Researcher: The target is a DUF4440 domain-containing protein from Pseudomonadota: MNGIETIARYEAALRDAMLANDVVTLSELIDDDLVFTAPDGQVLSKDDDLDAHRARLLRLHRLDIIETRSRRVGEMVVTVTKAELSGHFGSTPIDGQFAYTRLWRASGARWRVIAGHASRIG

The starting design is a 72-residue minibinder: DDELAWAFRRFERSMAAGESESRFGLSNIKRYLRRISDEKIEAFIRELEREGSPRARELAEFLRRFLRERAQ

Co-folded model of the target and the binder:
């Protein structure tokens, strides 16, 4: 099994679900114990993240993956995905390039994000 | 206000998760609140006080402290 090639597909699925506010798919891709640090430094749980999508508080109309790099670390895969974003969080615009560092863990036949951090890089 | 409603749900989760998580969650909510006007926070405080649940009262007290600190 090629975990690296598989995880790129999972990163793309996550991107599509985020762009669509697809809470059902997001809930399947995200571990229940998620710890995510947002670009402004806020630390979010899975429920915090899903609530923002469900309420359409986070509204992205662009999330274009520029590149994804990955490295296997034991049973996990660490990814860094650079992307161009545009949209809003509430009334606050989001525009620019961001880097997402994520930790993916295998869960049966699936992969789930258990931790992540996003930073503005341009 | 959708942003305050989201912040309130996060506060409730922090409280349900325990003392350590509650302190961490409150610090994060404070950073978020810096972008919200005093007038909107005051209005939300009045709504929380009308609800009167223990958690609503606790959040209202936190928000009043936040406003006092910001006024200094």

Where do they meet?

Modeller: The binder's first helix sets Arg9, Arg10 and Arg13 against an acidic patch formed by target Asp47, Asp48 and Asp51. Beside them, binder Trp6 nestles among target Leu44, Ala52, Leu57 and Phe89. The second helix follows the target from loop residue Asp40 to strand residues Gln42 and Val43. All structures and binding effects discussed here are computed, not measured.

Researcher: True or false: Trp6→Tyr with Tyr32→Gln would cost the binder some binding.

Modeller: False; predicted binding is about the same. Tyr6 loses target Leu44 but keeps most of the packing and the hydrogen bond to the Asp48 backbone, suggesting a smaller ring suffices. Gln32 holds target Gln42 but gives up Phe89. The start remains the running best.

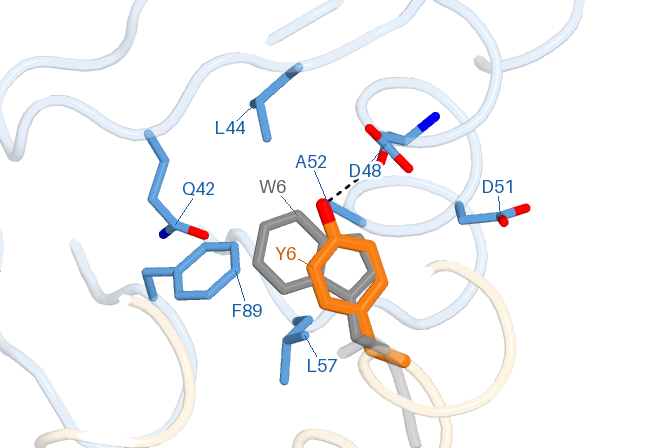
Trp6→Tyr is shown with the old side chain gray, the new one orange, and target residues including Leu44, Asp48 and Phe89 blue. Dashes in these pictures mark polar contacts in a single prediction; the description keeps to bonds found in a majority of the models.

Researcher: Assess whether Arg13→Ala with Asn28→Leu damages binding.

Modeller: It does; predicted binding suffers, and no reliable pose emerges. Alanine cannot make Arg13's salt bridges to target Asp47, Asp48 and Asp51. That is a plausible cause, though Leu28, replacing a residue that rests on target Val43, may contribute.

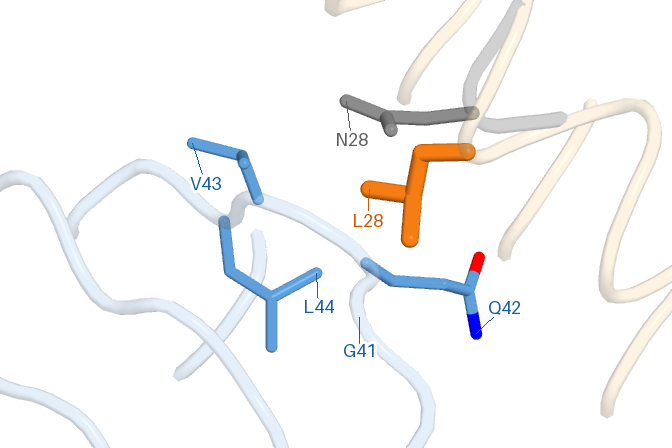
Asn28→Leu is overlaid on the earlier design's pose, near target Gln42 and Val43.

Researcher: Is complex formation favoured or disfavoured by Arg13→Tyr, Phe24→Leu and Arg31→Glu?

Modeller: Disfavoured in the prediction, with the binder's placement uncertain. The step removes a positive charge from beside the target's aspartates, takes a ring off target Val43, and puts an acid near target Asp40. Any of these could hurt.

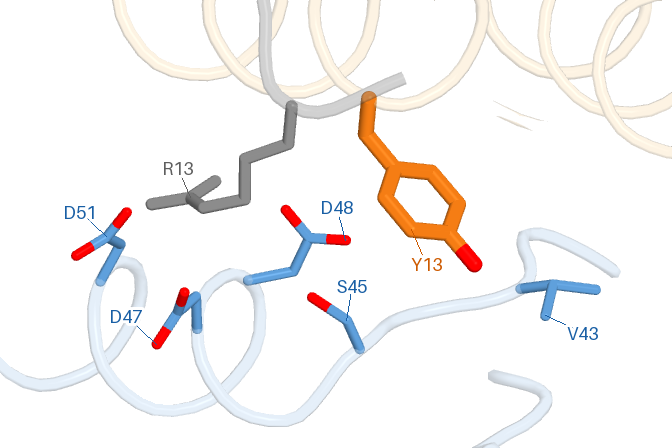
Arg13→Tyr appears with target Asp47, Asp48 and Asp51.

Researcher: Briefly: Arg10→Tyr and binding?

Modeller: It impairs predicted binding. Arg10 hydrogen-bonds to target Gln42 and forms a salt bridge with Asp48. The variant has no trustworthy pose, but as a lone substitution it suggests that a neutral ring is a poor replacement for this flexible, charged side chain.

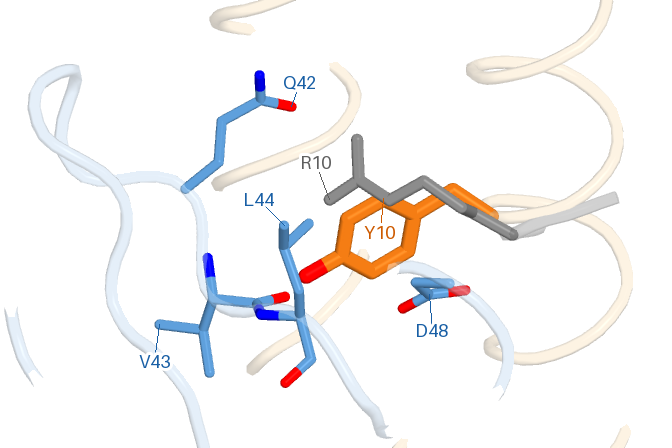
Arg10→Tyr is laid onto the earlier design's pose, beside target Gln42 and Asp48.

Researcher: Suppose someone swaps in Asp2→Pro, Glu3→Val and Arg31→Val. Would that be an upgrade?

Modeller: No, more of a wash as modelled. Pro2 settles against target Leu57, while Val3 draws back from target Gly90 and Val31 stays peripheral. Elsewhere, binder Arg10 gains a hydrogen bond to the target's Val43 backbone, but Arg13 loses its bridge to target Asp47. Gains and losses may cancel, and nothing is carried forward.

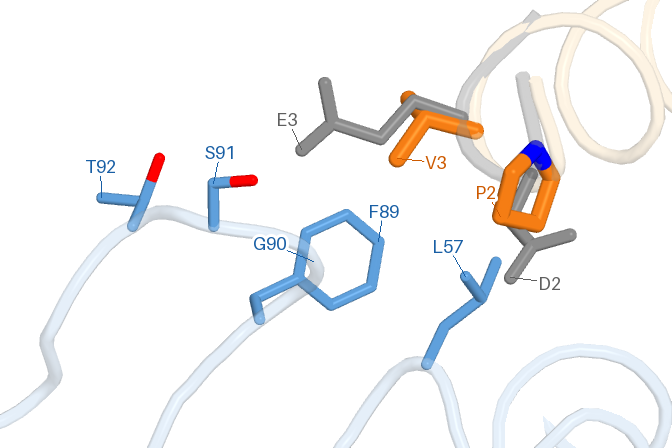
Glu3→Val and Asp2→Pro are shown near target Leu57 and Gly90.

Researcher: Is binding diminished in the Trp6→Phe variant?

Modeller: No, it is predicted to be undiminished. Phenylalanine gives up target Leu44 and the hydrogen bond to the Asp48 backbone, yet still lies against Asp51, Ala52, Leu57 and Phe89. Aromatic packing seems to matter more than that bond. The start is still the running best.

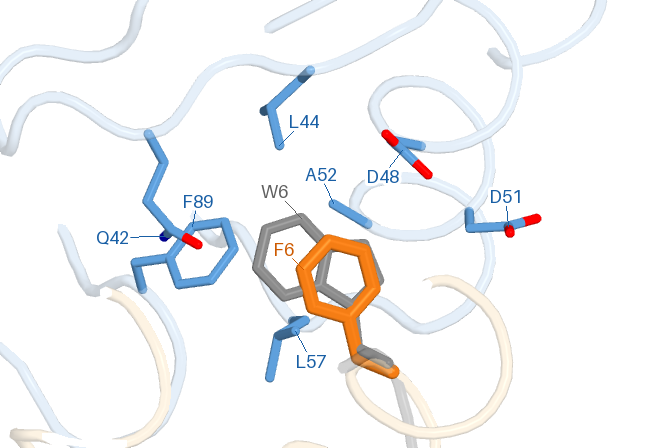
Trp6→Phe sits among target Leu44, Ala52, Leu57 and Phe89.

Researcher: True or false: Asp2→Pro with Lys40→Arg would cost some binding.

Modeller: False; the predicted gain is large, and this becomes the running best. Pro2 rests on target Leu57, which aspartate only grazes, and proline often suits the start of a helix. Arg40, in the third helix, just reaches target Ser91, while binder Asn28 gains packing and hydrogen bonding with target Gln42. Pro2 brings no net gain alongside the two valines, so it cannot be credited alone.

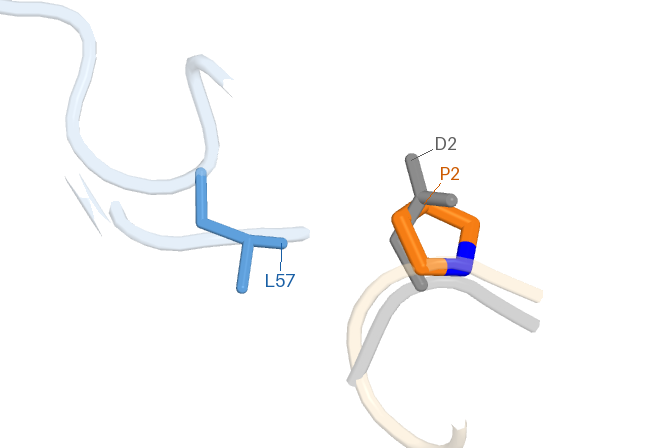
Asp2→Pro is shown beside target Leu57.

Researcher: Assess whether Phe24→Gln, Tyr32→Phe and Arg35→Lys damage that design's binding.

Modeller: They do; predicted binding suffers badly. Gln24 lets go of target Val43, Phe32 loses target Phe89, and binder Asn28 loses packing and a hydrogen bond with target Gln42. Lys35 still pairs with target Asp40, so looser packing along the second helix is the likelier cause.

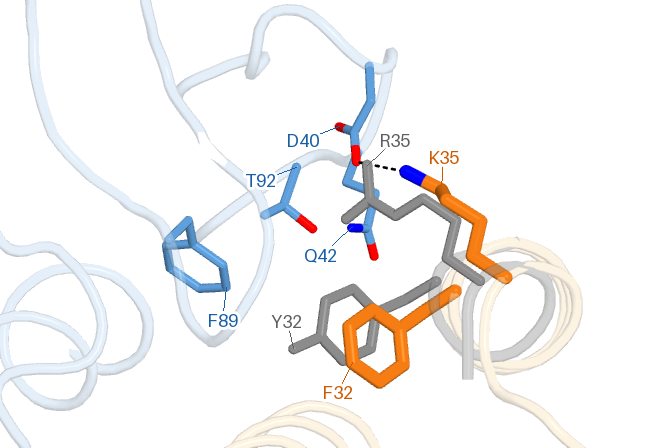
Tyr32→Phe and Arg35→Lys appear with target Asp40, Gln42 and Phe89.

Researcher: Is complex formation favoured or disfavoured by Pro2→Ile, Arg10→Asn and Asn28→Tyr?

Modeller: Strongly disfavoured, by prediction, with no dependable pose. In the running best, Arg10 and Asn28 both hydrogen-bond to target Gln42, and Asn28 also bonds to the Val43 backbone. Asn10 may be too short and Tyr28 too bulky for this network, and Pro2's fit on target Leu57 is at stake too.

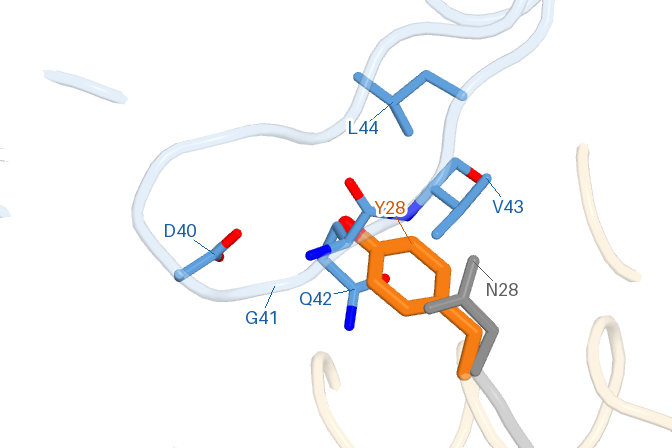
Asn28→Tyr is superimposed on the earlier design's pose, near target Gln42 and Val43.

Researcher: Briefly: Glu3→Asn with Arg13→His, and binding?

Modeller: They greatly impair modelled binding, and the docking is unresolved. Histidine is shorter and mostly neutral, so it probably cannot replace Arg13's bridges to target Asp48 and Asp51. Changing Glu3, which lies on target Gly90, may add to the loss.

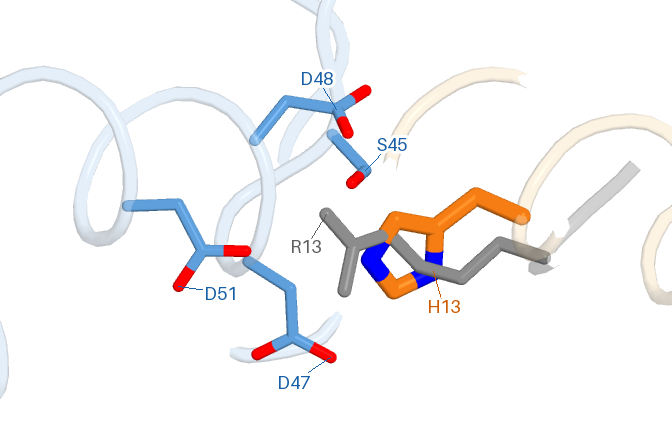
Arg13→His is shown with target Asp47, Asp48 and Asp51.

Researcher: Suppose someone swaps in Arg9→Gly, Phe24→Pro and Arg35→His. Is that an upgrade?

Modeller: No, a steep predicted downgrade, without a credible pose. The step removes the arginines paired with target Asp51 and Asp40, along with the ring on target Val43. Glycine and proline also tend to destabilise helices from within, so the fold itself may suffer.

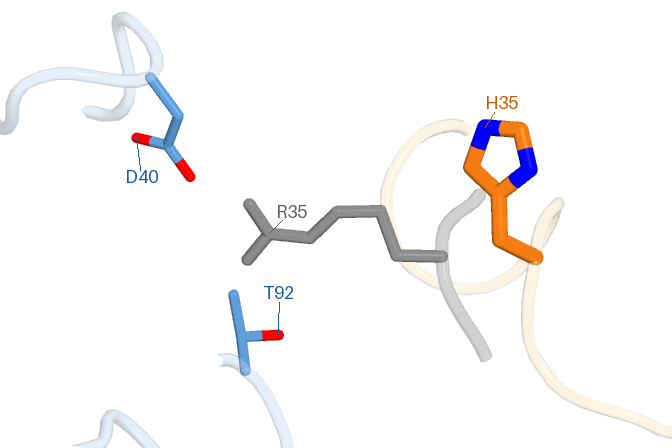
Arg35→His appears near target Asp40 and Thr92.

Researcher: Is binding diminished in the variant with Pro2→Glu, Trp6→Tyr and Phe24→Asn?

Modeller: Yes, sharply diminished in the prediction. Glu2 only skims target Leu57, Asn24 leaves target Val43, and binder Asn28 loses its hydrogen bonds to target Gln42. Tyr6 keeps most of tryptophan's contacts and is tolerated in the first step, so suspicion falls on positions 2 and 24.

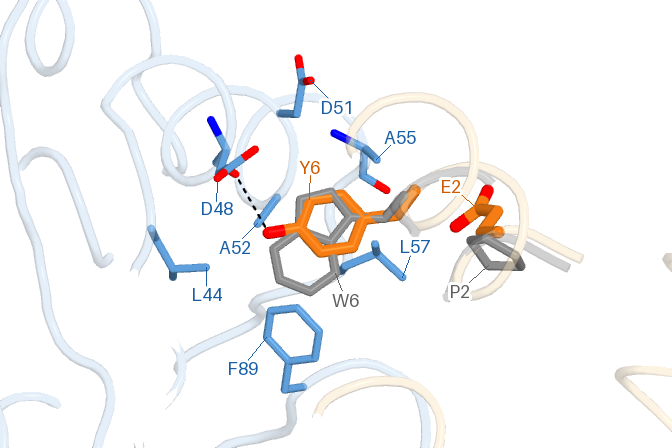
Trp6→Tyr and Pro2→Glu are shown with target Ala55, Leu57 and Phe89.

Researcher: True or false: Leu59→Phe would cost some binding.

Modeller: False; it is predicted to gain binding, and joins the running best. Neither side chain at this fourth-helix position makes lasting contact with the target, so contacts don't explain the gain. The larger ring might improve the binder's internal packing.

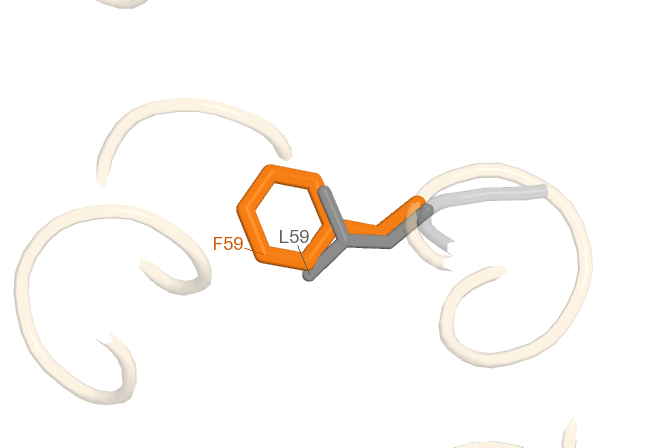
Leu59→Phe is shown with no target residue near enough to draw.

Researcher: Assess whether Glu3→Lys damages binding.

Modeller: It does; computed binding suffers, so Glu3 stays. Lysine trades contact with target Gly90 for packing against Phe89 and a hydrogen bond to Thr92, which doesn't obviously explain a loss. One possibility is that positive charge is less welcome near a helix's amino end.

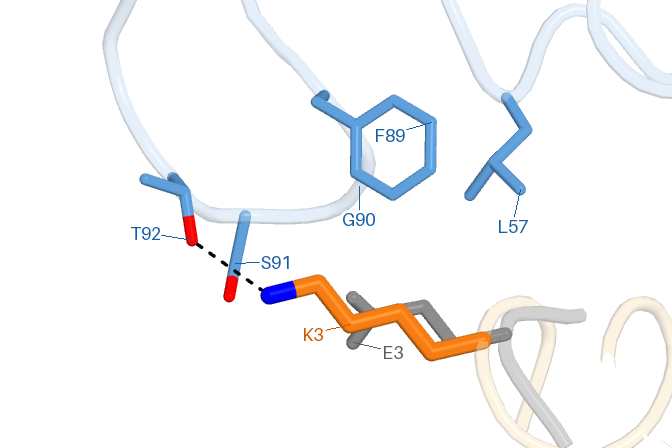
Glu3→Lys appears beside target Phe89, Gly90 and Thr92.

Researcher: Is complex formation favoured or disfavoured by Ser14→Ala, Gly25→Arg and Arg31→Leu?

Modeller: Favoured, as modelled, and all three enter the running best. Leu31 lies against target Gln42, which arginine only brushes, and binder Arg10 regains a salt bridge to target Asp48. Arg25 scarcely reaches target Ser45 and Ala14 stays off the interface, but both favour helices more than the residues they replace. Their separate contributions are unknown.

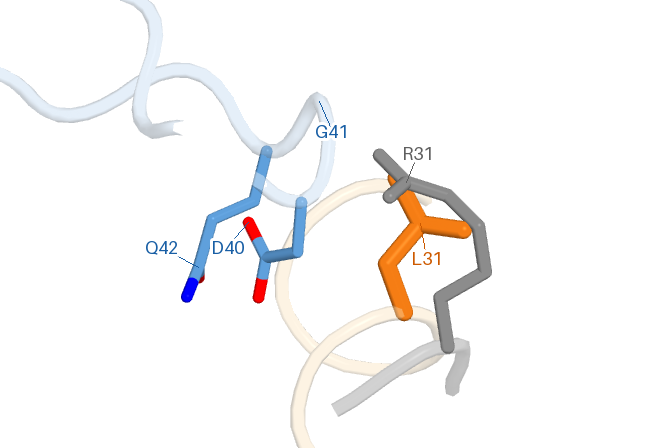
Arg31→Leu is shown by target Asp40, Gly41 and Gln42.

Researcher: Briefly: Phe24→His with Arg35→Lys, and binding?

Modeller: They impair predicted binding. Lys35 preserves the bridge to target Asp40, but His24 fails to hold target Val43, and binder Arg10 loses its bridge to target Asp48. A polar ring probably suits that valine less well, though the lysine cannot be cleared.

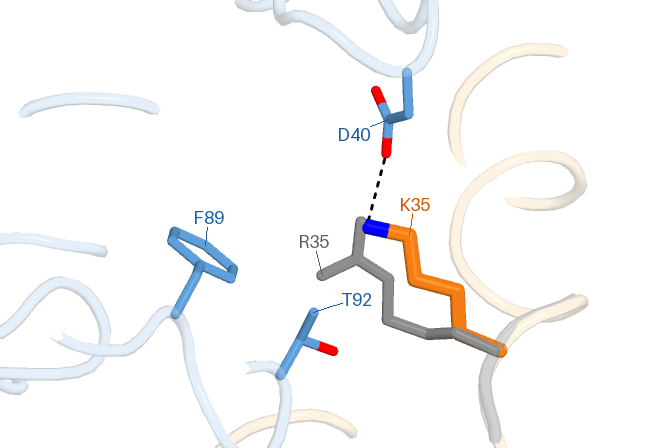
Arg35→Lys appears with target Asp40, Phe89 and Thr92.

Researcher: Suppose someone swaps in Arg35→Phe and Arg40→Tyr. Would that be an upgrade?

Modeller: No, a large downgrade is expected. Phe35 cannot form a salt bridge and hardly meets target Asp40, while binder Tyr40 loses the light touch on target Ser91. The missing charge pair is a likely cause, but either substitution could matter.

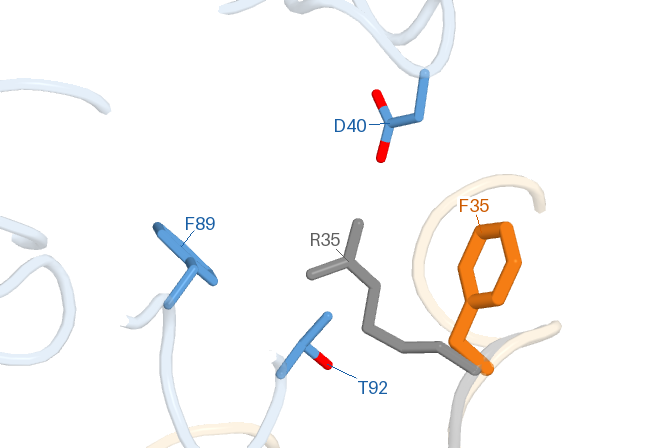
Arg35→Phe is shown near target Asp40, Phe89 and Thr92.

Researcher: Is binding diminished with Arg10→Met, Met15→Leu and Phe24→Glu?

Modeller: Yes, predicted binding falls heavily. Met10 still touches target Asp48 but makes neither the salt bridge nor the hydrogen bond to target Gln42. Glu24 abandons target Val43, and binder Leu31 slips off Gln42. Position 15 stays off the interface, so any effect there is probably indirect.

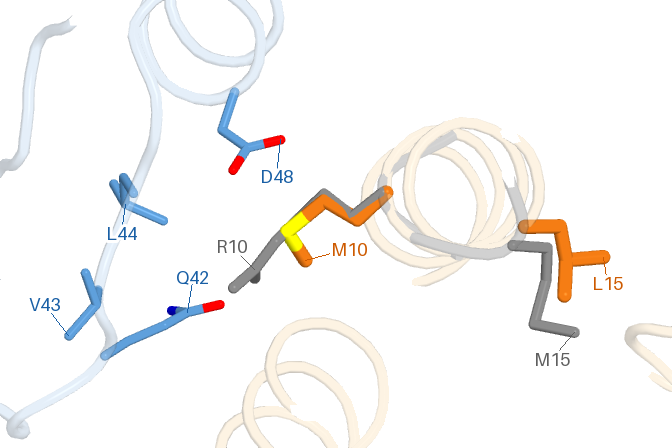
Arg10→Met and Met15→Leu appear with target Gln42, Val43 and Asp48.

Researcher: Which design is best overall?

Modeller: The one carrying Asp2→Pro, Ser14→Ala, Gly25→Arg, Arg31→Leu, Lys40→Arg and Leu59→Phe. It has a confidently modelled interface and is predicted to bind far better than the start. Its sequence is: DPELAWAFRRFERAMAAGESESRFRLSNIKLYLRRISDERIEAFIRELEREGSPRAREFAEFLRRFLRERAQ

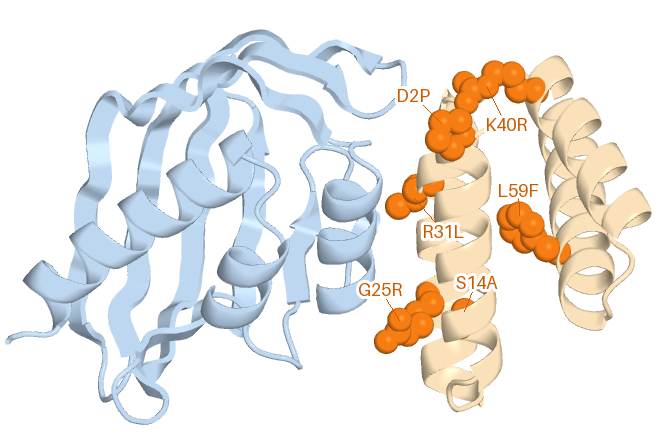
The whole final complex shows the target in pale blue and the binder in pale orange, with side chains that differ from the start as orange spheres.

Researcher: What does this target want from a binder?

Modeller: The predictions favour arginines at binder positions 9, 10 and 13 facing the acidic helix, with the most direct evidence for Arg10, and a positive side chain at 35 for target Asp40. Position 6 suits an aromatic ring, with tryptophan, tyrosine and phenylalanine all tolerated.

Along the target's strand, they favour Phe24 on target Val43, a small hydrogen-bonding Asn28, and Leu31 and Tyr32 against target Gln42. At the edge, Pro2 covers target Leu57 and Glu3 meets target Gly90. Most of these preferences are inferred from combined substitutions, whereas Phe59 helps on its own, away from the interface.

The predictions argue against removing the positive charges that face the aspartates, and against polar residues or proline at 24, bulkier residues at 28, and lysine at 3.